# Designing a minibinder for a phosphohistidine phosphatase

Our target is a phosphohistidine phosphatase from Cytophagales.

Target sequence: MVKKLFLLRHGHDVSGFNMRDYDRTLSSQGVSVISSLSERLSLEDFNVDLILCSPAIRTMQTCDIMTEGLKYPGKVEYINAIYEATTQQLFLLINQLDDSIDSVLLIGHNPGISYLCDYLQGTNHTEMAPGELIGITMEVERWSEVSKGIGLSL

Starting binder: DRDRDRDRDRDWDRRRRERRERYEERGIDVEVRPLPENYPEDILERLRERLEELDGSDSAARARLRRALEDLLENADDPELRERVREALRELDR

Structure prediction before any mutation:
Amino acid sequence: MVKKLFLLRHGHDVSGFNMRDYDRTLSSQGVSVISSLSERLSLEDFNVDLILCSPAIRTMQTCDIMTEGLKYPGKVEYINAIYEATTQQLFLLINQLDDSIDSVLLIGHNPGISYLCDYLQGTNHTEMAPGELIGITMEVERWSEVSKGIGLSL
Amino acid sequence: DRDRDRDRDRDWDRRRRERRERYEERGIDVEVRPLPENYPEDILERLRERLEELDGSDSAARARLRRALEDLLENADDPELRERVREALRELDR
């Protein structure tokens, strides 16, 4: 009766004058922050049924660090639409998830993931930092039942 | 023609090869997952499917479905869509 959504903004990335945005990689600081996060979550027995990840390099690197640290055994889906997604596009992605999935980690980008967090919680001030993880619990049986303000912080 | 082939293909081929090599090295297949073009209508269709599945005795599910329909009504501008959402709300209350 509960669906859980975890939102993770990719780690801090490098600014390279020879790189396209899509190809930006994590900085050493970004790697360190995500590594520490995955270690803490592993100690807390963090688990999800599905990971949805933007295919930008920085989000894929973030995902790799997370899955390795968590020893995550499940499925990762790389979805182009998450790259530079609007809040509406992210909401549609969540709304249409298979109902056999109860918990999802979505690795994406600002401002879309911060705005999605606000939409689900009925707030208007979320600004996720690089490497920040926010958990949201929603008392629904189906992902299609998710609506504005239904989410509570975990 | 040889010059045109070199100019035309050099930048495009290099970028494609670099991207492909990163993905193939990791065994990753990036898929385009289609998103609906008619966002409010697609949500209404899913909510009506849920409405047809409801057991009349499941008051919690009915309340959640009502909230979702009301949220959709708040975000819908099209008068015809708004009436369809209101119709779904009336059906839910029967």
């Amino acid at each position: 009766m509960v669906k859980k959504l975890f939102l993770l903004r990719h780690g801090h990335d490098v600014s390279g004058f020879n790189m396209r945005d899509y190809d930006r990689t994590l900085s050493s600081q970004g790697v360190s922050v995500i590594s520490s996060l995955s270690e803490r979550l592993s100690l807390e027995d963090f688990n999800v049924d599905l990971i949805l990840c933007s295919p930008a390099i920085r989000t894929m690197q973030t995902c790799d660090i997370m899955t390795e640290g968590l020893k995550y055994p499940g499925k990762v889906e790389y979805i182009n639409a998450i790259y530079e997604a609007t809040t509406q596009q992210l909401f549609l992605l969540i709304n249409q998830l298979d109902d056999s999935i109860d918990s999802v980690l979505l690795i994406g980008h600002n401002p879309g993931i911060s705005y999605l967090c606000d939409y689900l919680q009925g707030t208007n001030h979320t600004e996720m930092a690089p490497g920040e993880l926010i958990g949201i619990t929603m008392e629904v049986e189906r992902w299609s039942e998710v609506s504005k303000g239904i989410g509570l912080s975990l | 023609d040889r010059d045109r082939d070199r100019d035309r293909d050099r930048d495009w081929d290099r970028r494609r090869r670099e991207r492909r090599e990163r993905y193939e090295e990791r065994g990753i297949d990036v898929e385009v997952r289609p998103l609906p073009e008619n966002y409010p209508e697609d949500i209404l269709e899913r909510l009506r499917e849920r409405l047809e599945e409801l057991d009349g005795s499941d008051s919690a599910a009915r309340a959640r479905l009502r909230r979702a329909l009301e949220d959709l009504l708040e975000n819908a501008d099209d008068p015809e869509l708004r009436e369809r959402v209101r119709e779904a709300l009336r059906e839910l209350d029967r």

Every structure and binding outcome here is a prediction from modeled target–binder complexes, not a measurement.

## Mutant 1

We begin with I28P+V32L+E53Q+R67A, and predicted affinity falls. The model finds no reliable pose, so we reason from the old contacts. In the binder's second helix, E53 forms a salt bridge with target R142 that neutral glutamine cannot reproduce. The other positions touch the target little or not at all, though proline could strain the loop at 28.

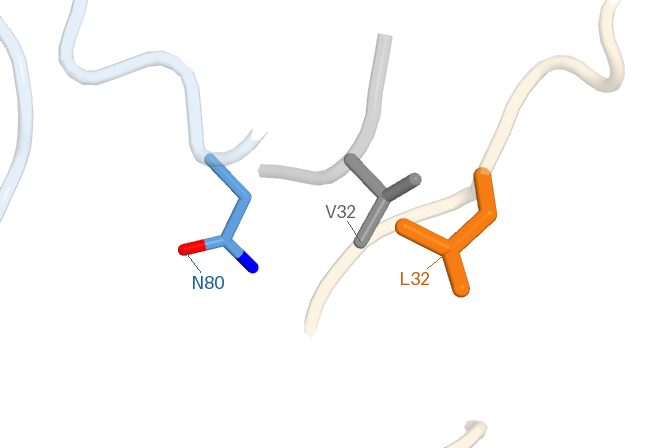
V32L, overlaid on the starting pose near target N80, with the old side chain gray, the new one orange and target residues blue. Only one of the repeated predictions is pictured each time, with dashes for its possible hydrogen bonds; only those that persist from model to model count as bonds in the text.

## Mutant 2

R33K+L35I+I43K+D71S also underperforms in silico, and its placement is uncertain. I43K puts a charge where the second helix rests against target L92, while D71S shortens a residue that hydrogen-bonds to target Y119 and the K148 backbone. Either could be costly, as could altering how binder R33 and L35 meet target E77, I79 and A81.

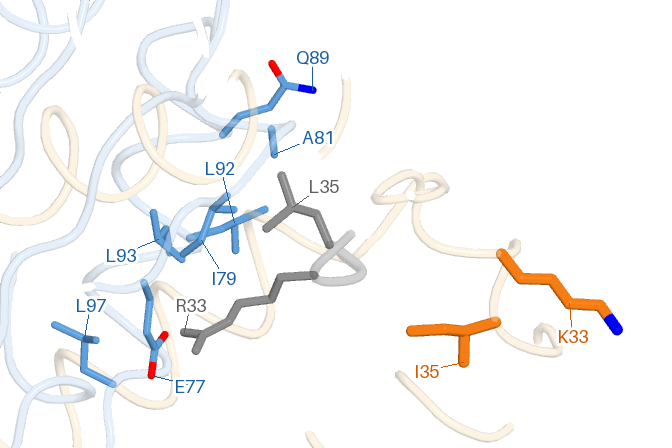
R33K and L35I, overlaid on the starting pose near target E77, I79 and A81.

## Mutant 3

E53D+D58T+A68L is computed to be unfavorable, again without a dependable pose. Aspartate at 53 may be too short to reach target R142, and leucine may crowd the spot where the third helix's A68 meets target E145. Removing binder D58's charge near target E141 evidently does not compensate.

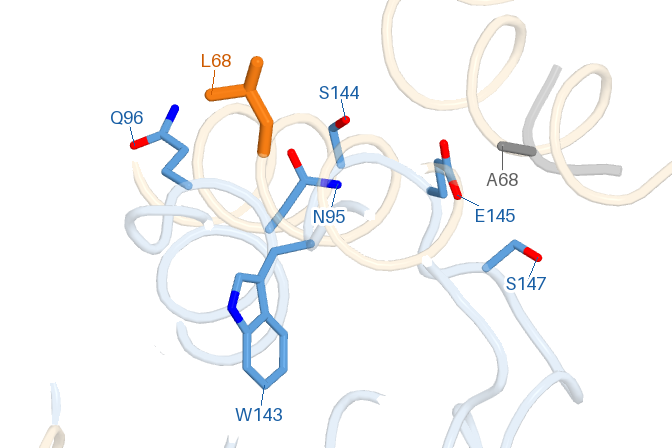
A68L, overlaid on the starting pose near target S144, E145 and S147.

## Mutant 4

With R16Q+R19I, predicted affinity increases. In the first helix, position 19 trades arginine against target Y22 for isoleucine against target Y78, while 16 makes no lasting contact before or after. Binder R8 and R14 gain salt bridges with target E84 and D23, suggesting the helix resettles. This mutant becomes the parent sequence, the best design so far, on which we build.

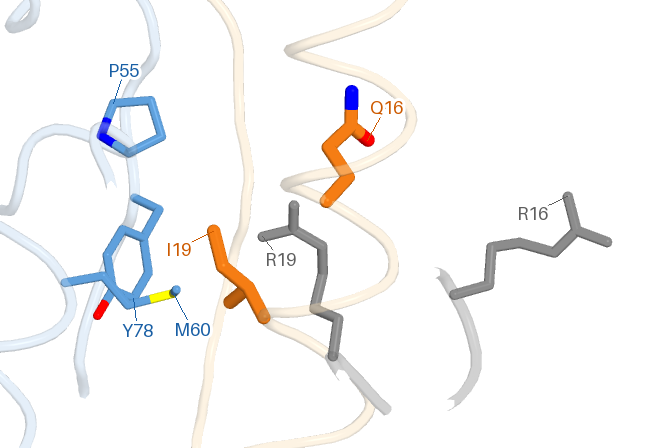
R19I and R16Q near target P55, M60 and Y78, with the old binder overlaid on the new pose.

## Mutant 5

R33K+Y39R+R50A+A68S is expected to be a much weaker binder, and no convincing complex emerges. In the second helix, R50A removes salt bridges with target E141 and E145, and Y39R puts a charge against target L92. These are plausible causes, but we cannot separate them from the accompanying substitutions.

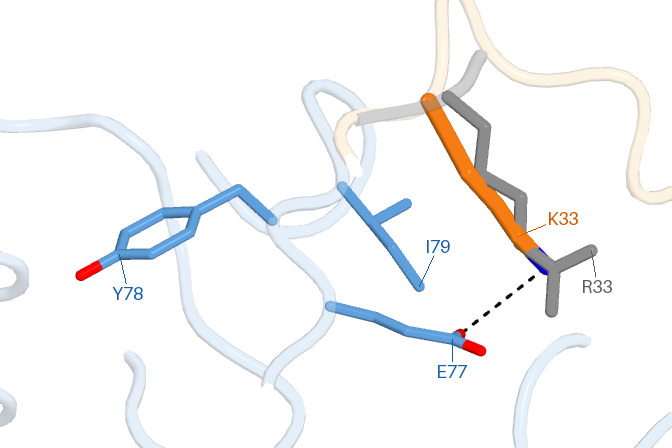
R33K beside target E77, Y78 and I79.

## Mutant 6

For R15P+Y23L+P40K+L65V, predicted affinity rises sharply. Binder position 15 gives up broad contacts, including a salt bridge with target D23, to rest on target I57, and neighboring Q16 settles against target I57 and M60. Leucine 23 replaces hydrogen bonds to target D64 and Y78 with packing on D64 and V76.

Binder K40 now reaches target L92, while V65 merely grazes target E145. A better-seated first helix may explain the gain, though no substitution is isolated. All four carry forward.

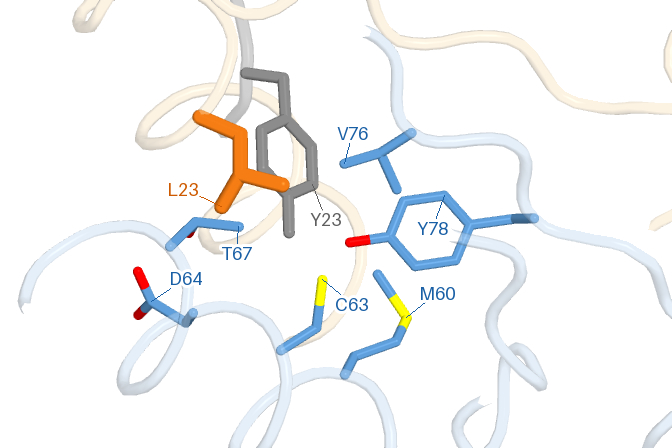
Y23L among target M60, D64, V76 and Y78.

## Mutant 7

R46K+S59E+N75L outperforms the parent sequence in silico. In the third helix, asparagine 75 touches only target Q88, whereas leucine also covers F91 and L92, a natural match for nonpolar surface. Lysine 46 loses the salt bridge with target D99 but keeps a hydrogen bond to the target's Q96 backbone, and 59 stays off the interface. Leucine is the likeliest contributor, and we keep all three.

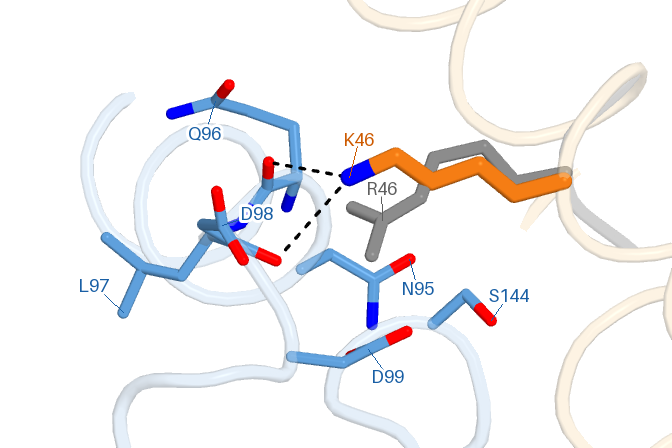
R46K near target Q96, D99 and S144.

## Mutant 8

I19R+R26A+L35V+L75N is computed to be strongly unfavorable, with no trustworthy pose. It reverses two adopted substitutions: I19, now lying on target M60, Q61 and D64, and L75 on the target's nonpolar patch. Alanine also cannot replace binder R26's salt bridges with target D64 and E68. The damage may well be shared.

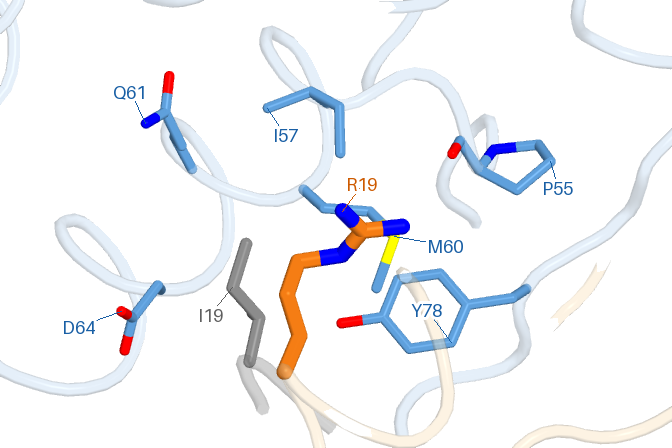
I19R, overlaid on the parent's pose near target M60, Q61 and D64.

## Mutant 9

Predicted affinity falls steeply with E24R+Y39I. Isoleucine 39 keeps target L92 and Q96 but loses L93. Position 24, in the first helix, has no persistent contact either way. Yet binder W12 leaves target M60 and Y78, and binder D13 loses its salt bridge with target R20, so the cost may be indirect.

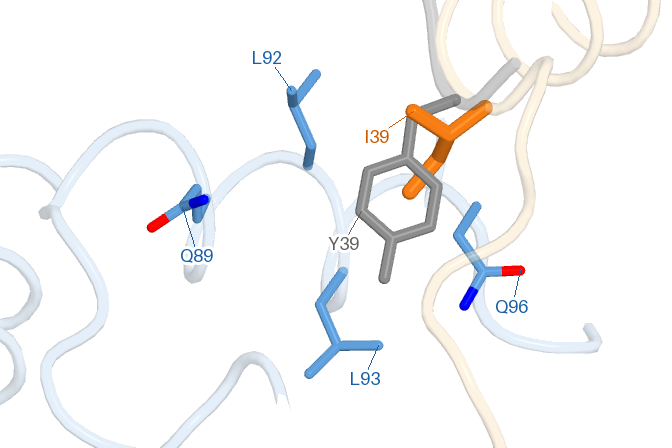
Y39I near target L92, L93 and Q96.

## Mutant 10

Y39I+S57R leaves predicted affinity essentially unchanged, and the parent sequence stays. Isoleucine makes the same contacts as in mutant 9, and loop position 57 remains clear of the target. The aromatic ring at 39 therefore seems dispensable, which casts suspicion on E24R.

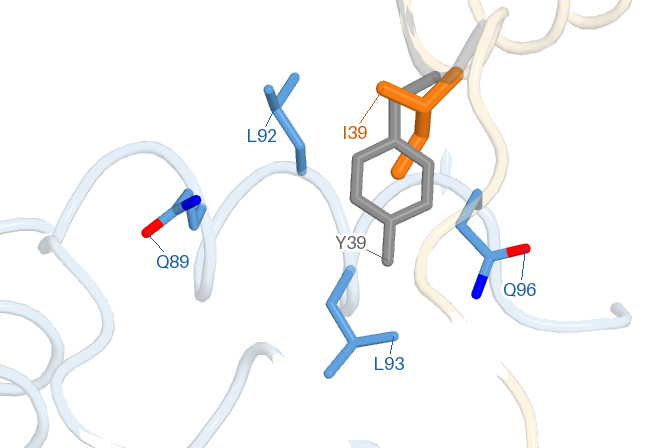
Y39I alongside target Q89, L92, L93 and Q96.

## Mutant 11

E24R+E37A+D42Q underperforms in silico. The substituted residues hardly meet the target, with Q42 only brushing target Q96. Again, binder W12 and D13 lose their contacts. Perhaps another arginine unsettles the already arginine-rich first helix, but direct contacts cannot explain the effect.

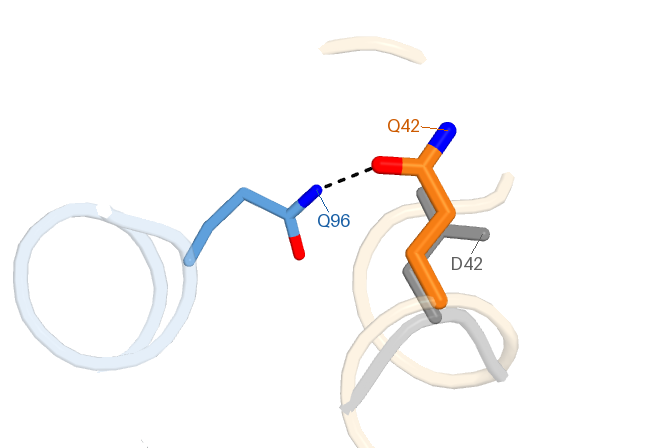
D42Q beside target Q96.

## Mutant 12

With I43Y+R50V+L75V, predicted affinity decreases sharply, and the pose is unresolved. Tyrosine may be too bulky where binder I43 fits against target L92, N95 and Q96. Valine at 50 cannot pair with target E141 and E145, and at 75 it may fall short of target F91.

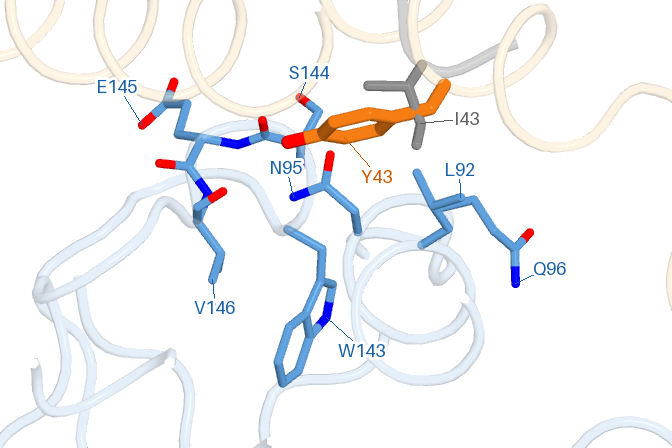
I43Y, overlaid on the parent's pose near target L92, N95 and Q96.

## Mutant 13

Q16Y+I28Q+P36M+R50D is expected to bind far more weakly, and the model cannot place it reliably. R50D sets a negative charge beside the target's glutamates; every mutant replacing this arginine has fared poorly, though always with other substitutions. Tyrosine 16 may also crowd target I57 and M60, while glutamine 28 makes the contact with target T67 and V76 more polar.

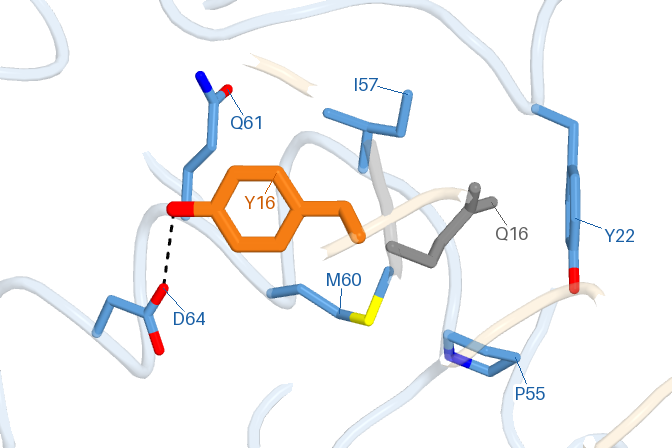
Q16Y near target Y22, I57 and M60.

## Mutant 14

R26K+R33M is computed to be highly unfavorable. Lysine 26 keeps the salt bridges with target D64 and E68 but loses hydrogen bonds to T67 and the D64 backbone, suggesting that charge alone is insufficient. On the binder's strand, methionine 33 preserves backbone pairing with target Y78 but forfeits the salt bridge with target E77. Binder W12 and D13 also disengage, so that loss is not unique to E24R.

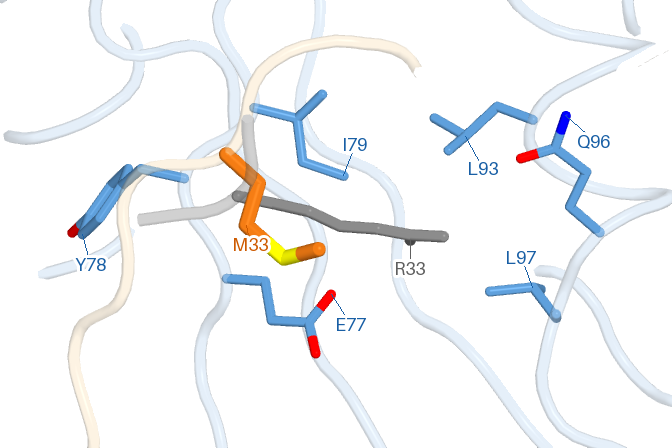
R33M beside target E77, Y78 and I79.

## Mutant 15

Predicted affinity rises with R14E+Y39I+D42Q+D77E, and we adopt it. Isoleucine 39 again holds target L92 and Q96, while the other substituted residues make no sustained contact. Elsewhere, binder Q16 gains a hydrogen bond to target Y22, and binder L35 reaches target I79. Since Y39I seemed neutral earlier, the benefit may be indirect; the contacts do not identify its source.

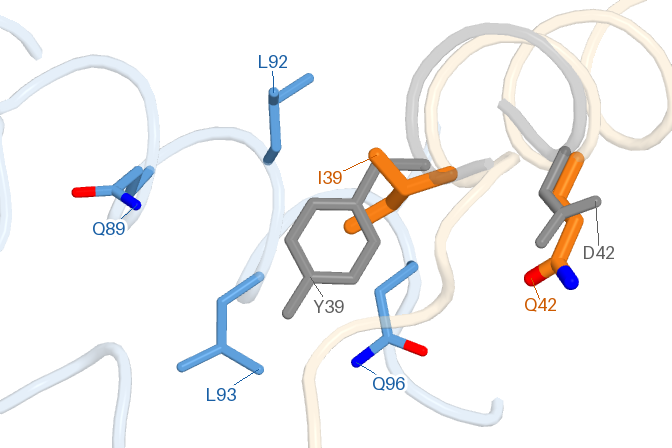
Y39I and D42Q near target L92, L93 and Q96.

## What this target wants

Mutant 15 is the best design overall, with a confidently modeled interface and a predicted affinity far above the starting binder's.

Final binder: DRDRDRDRDRDWDEPQREIRERLEERGIDVEVRPLPENIKEQILEKLRERLEELDGSDEAARARVRRALEDLLELAEDPELRERVREALRELDR

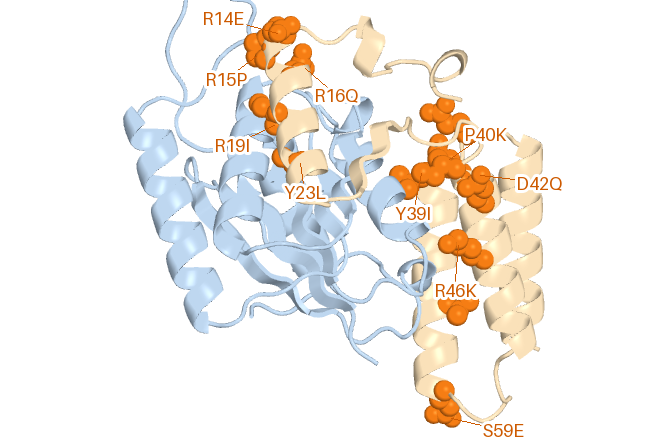
The final complex, with the target pale blue, the binder pale orange and side chains that differ from the start as orange spheres.

Around the first helix, the predictions favor nonpolar side chains at binder 12, 15, 19, 23 and 28, covering target I57, M60, V76 and Y78. Glutamine suits 16, and arginine at 26 engages target D64, T67 and E68. The binder's strand pairs with the target backbone from G74 to Y78, supported by salt bridges from binder E31 to target K75 and binder R33 to target E77.

Around target F91 and L92, they favor isoleucine at binder 43, leucine at 75, and isoleucine or tyrosine at 39. Nearby, binder R50 and R64 pair with target E141 and E145, binder E53 with target R142, and binder D71 hydrogen-bonds to target Y119.

The predictions argue against replacing the binder's arginines at 26, 33 and 50, adding charge or bulk at 43, enlarging 16 or 68, shrinking 75, and introducing arginine at 24. Because every mutant combines substitutions, these preferences for individual positions remain inferences.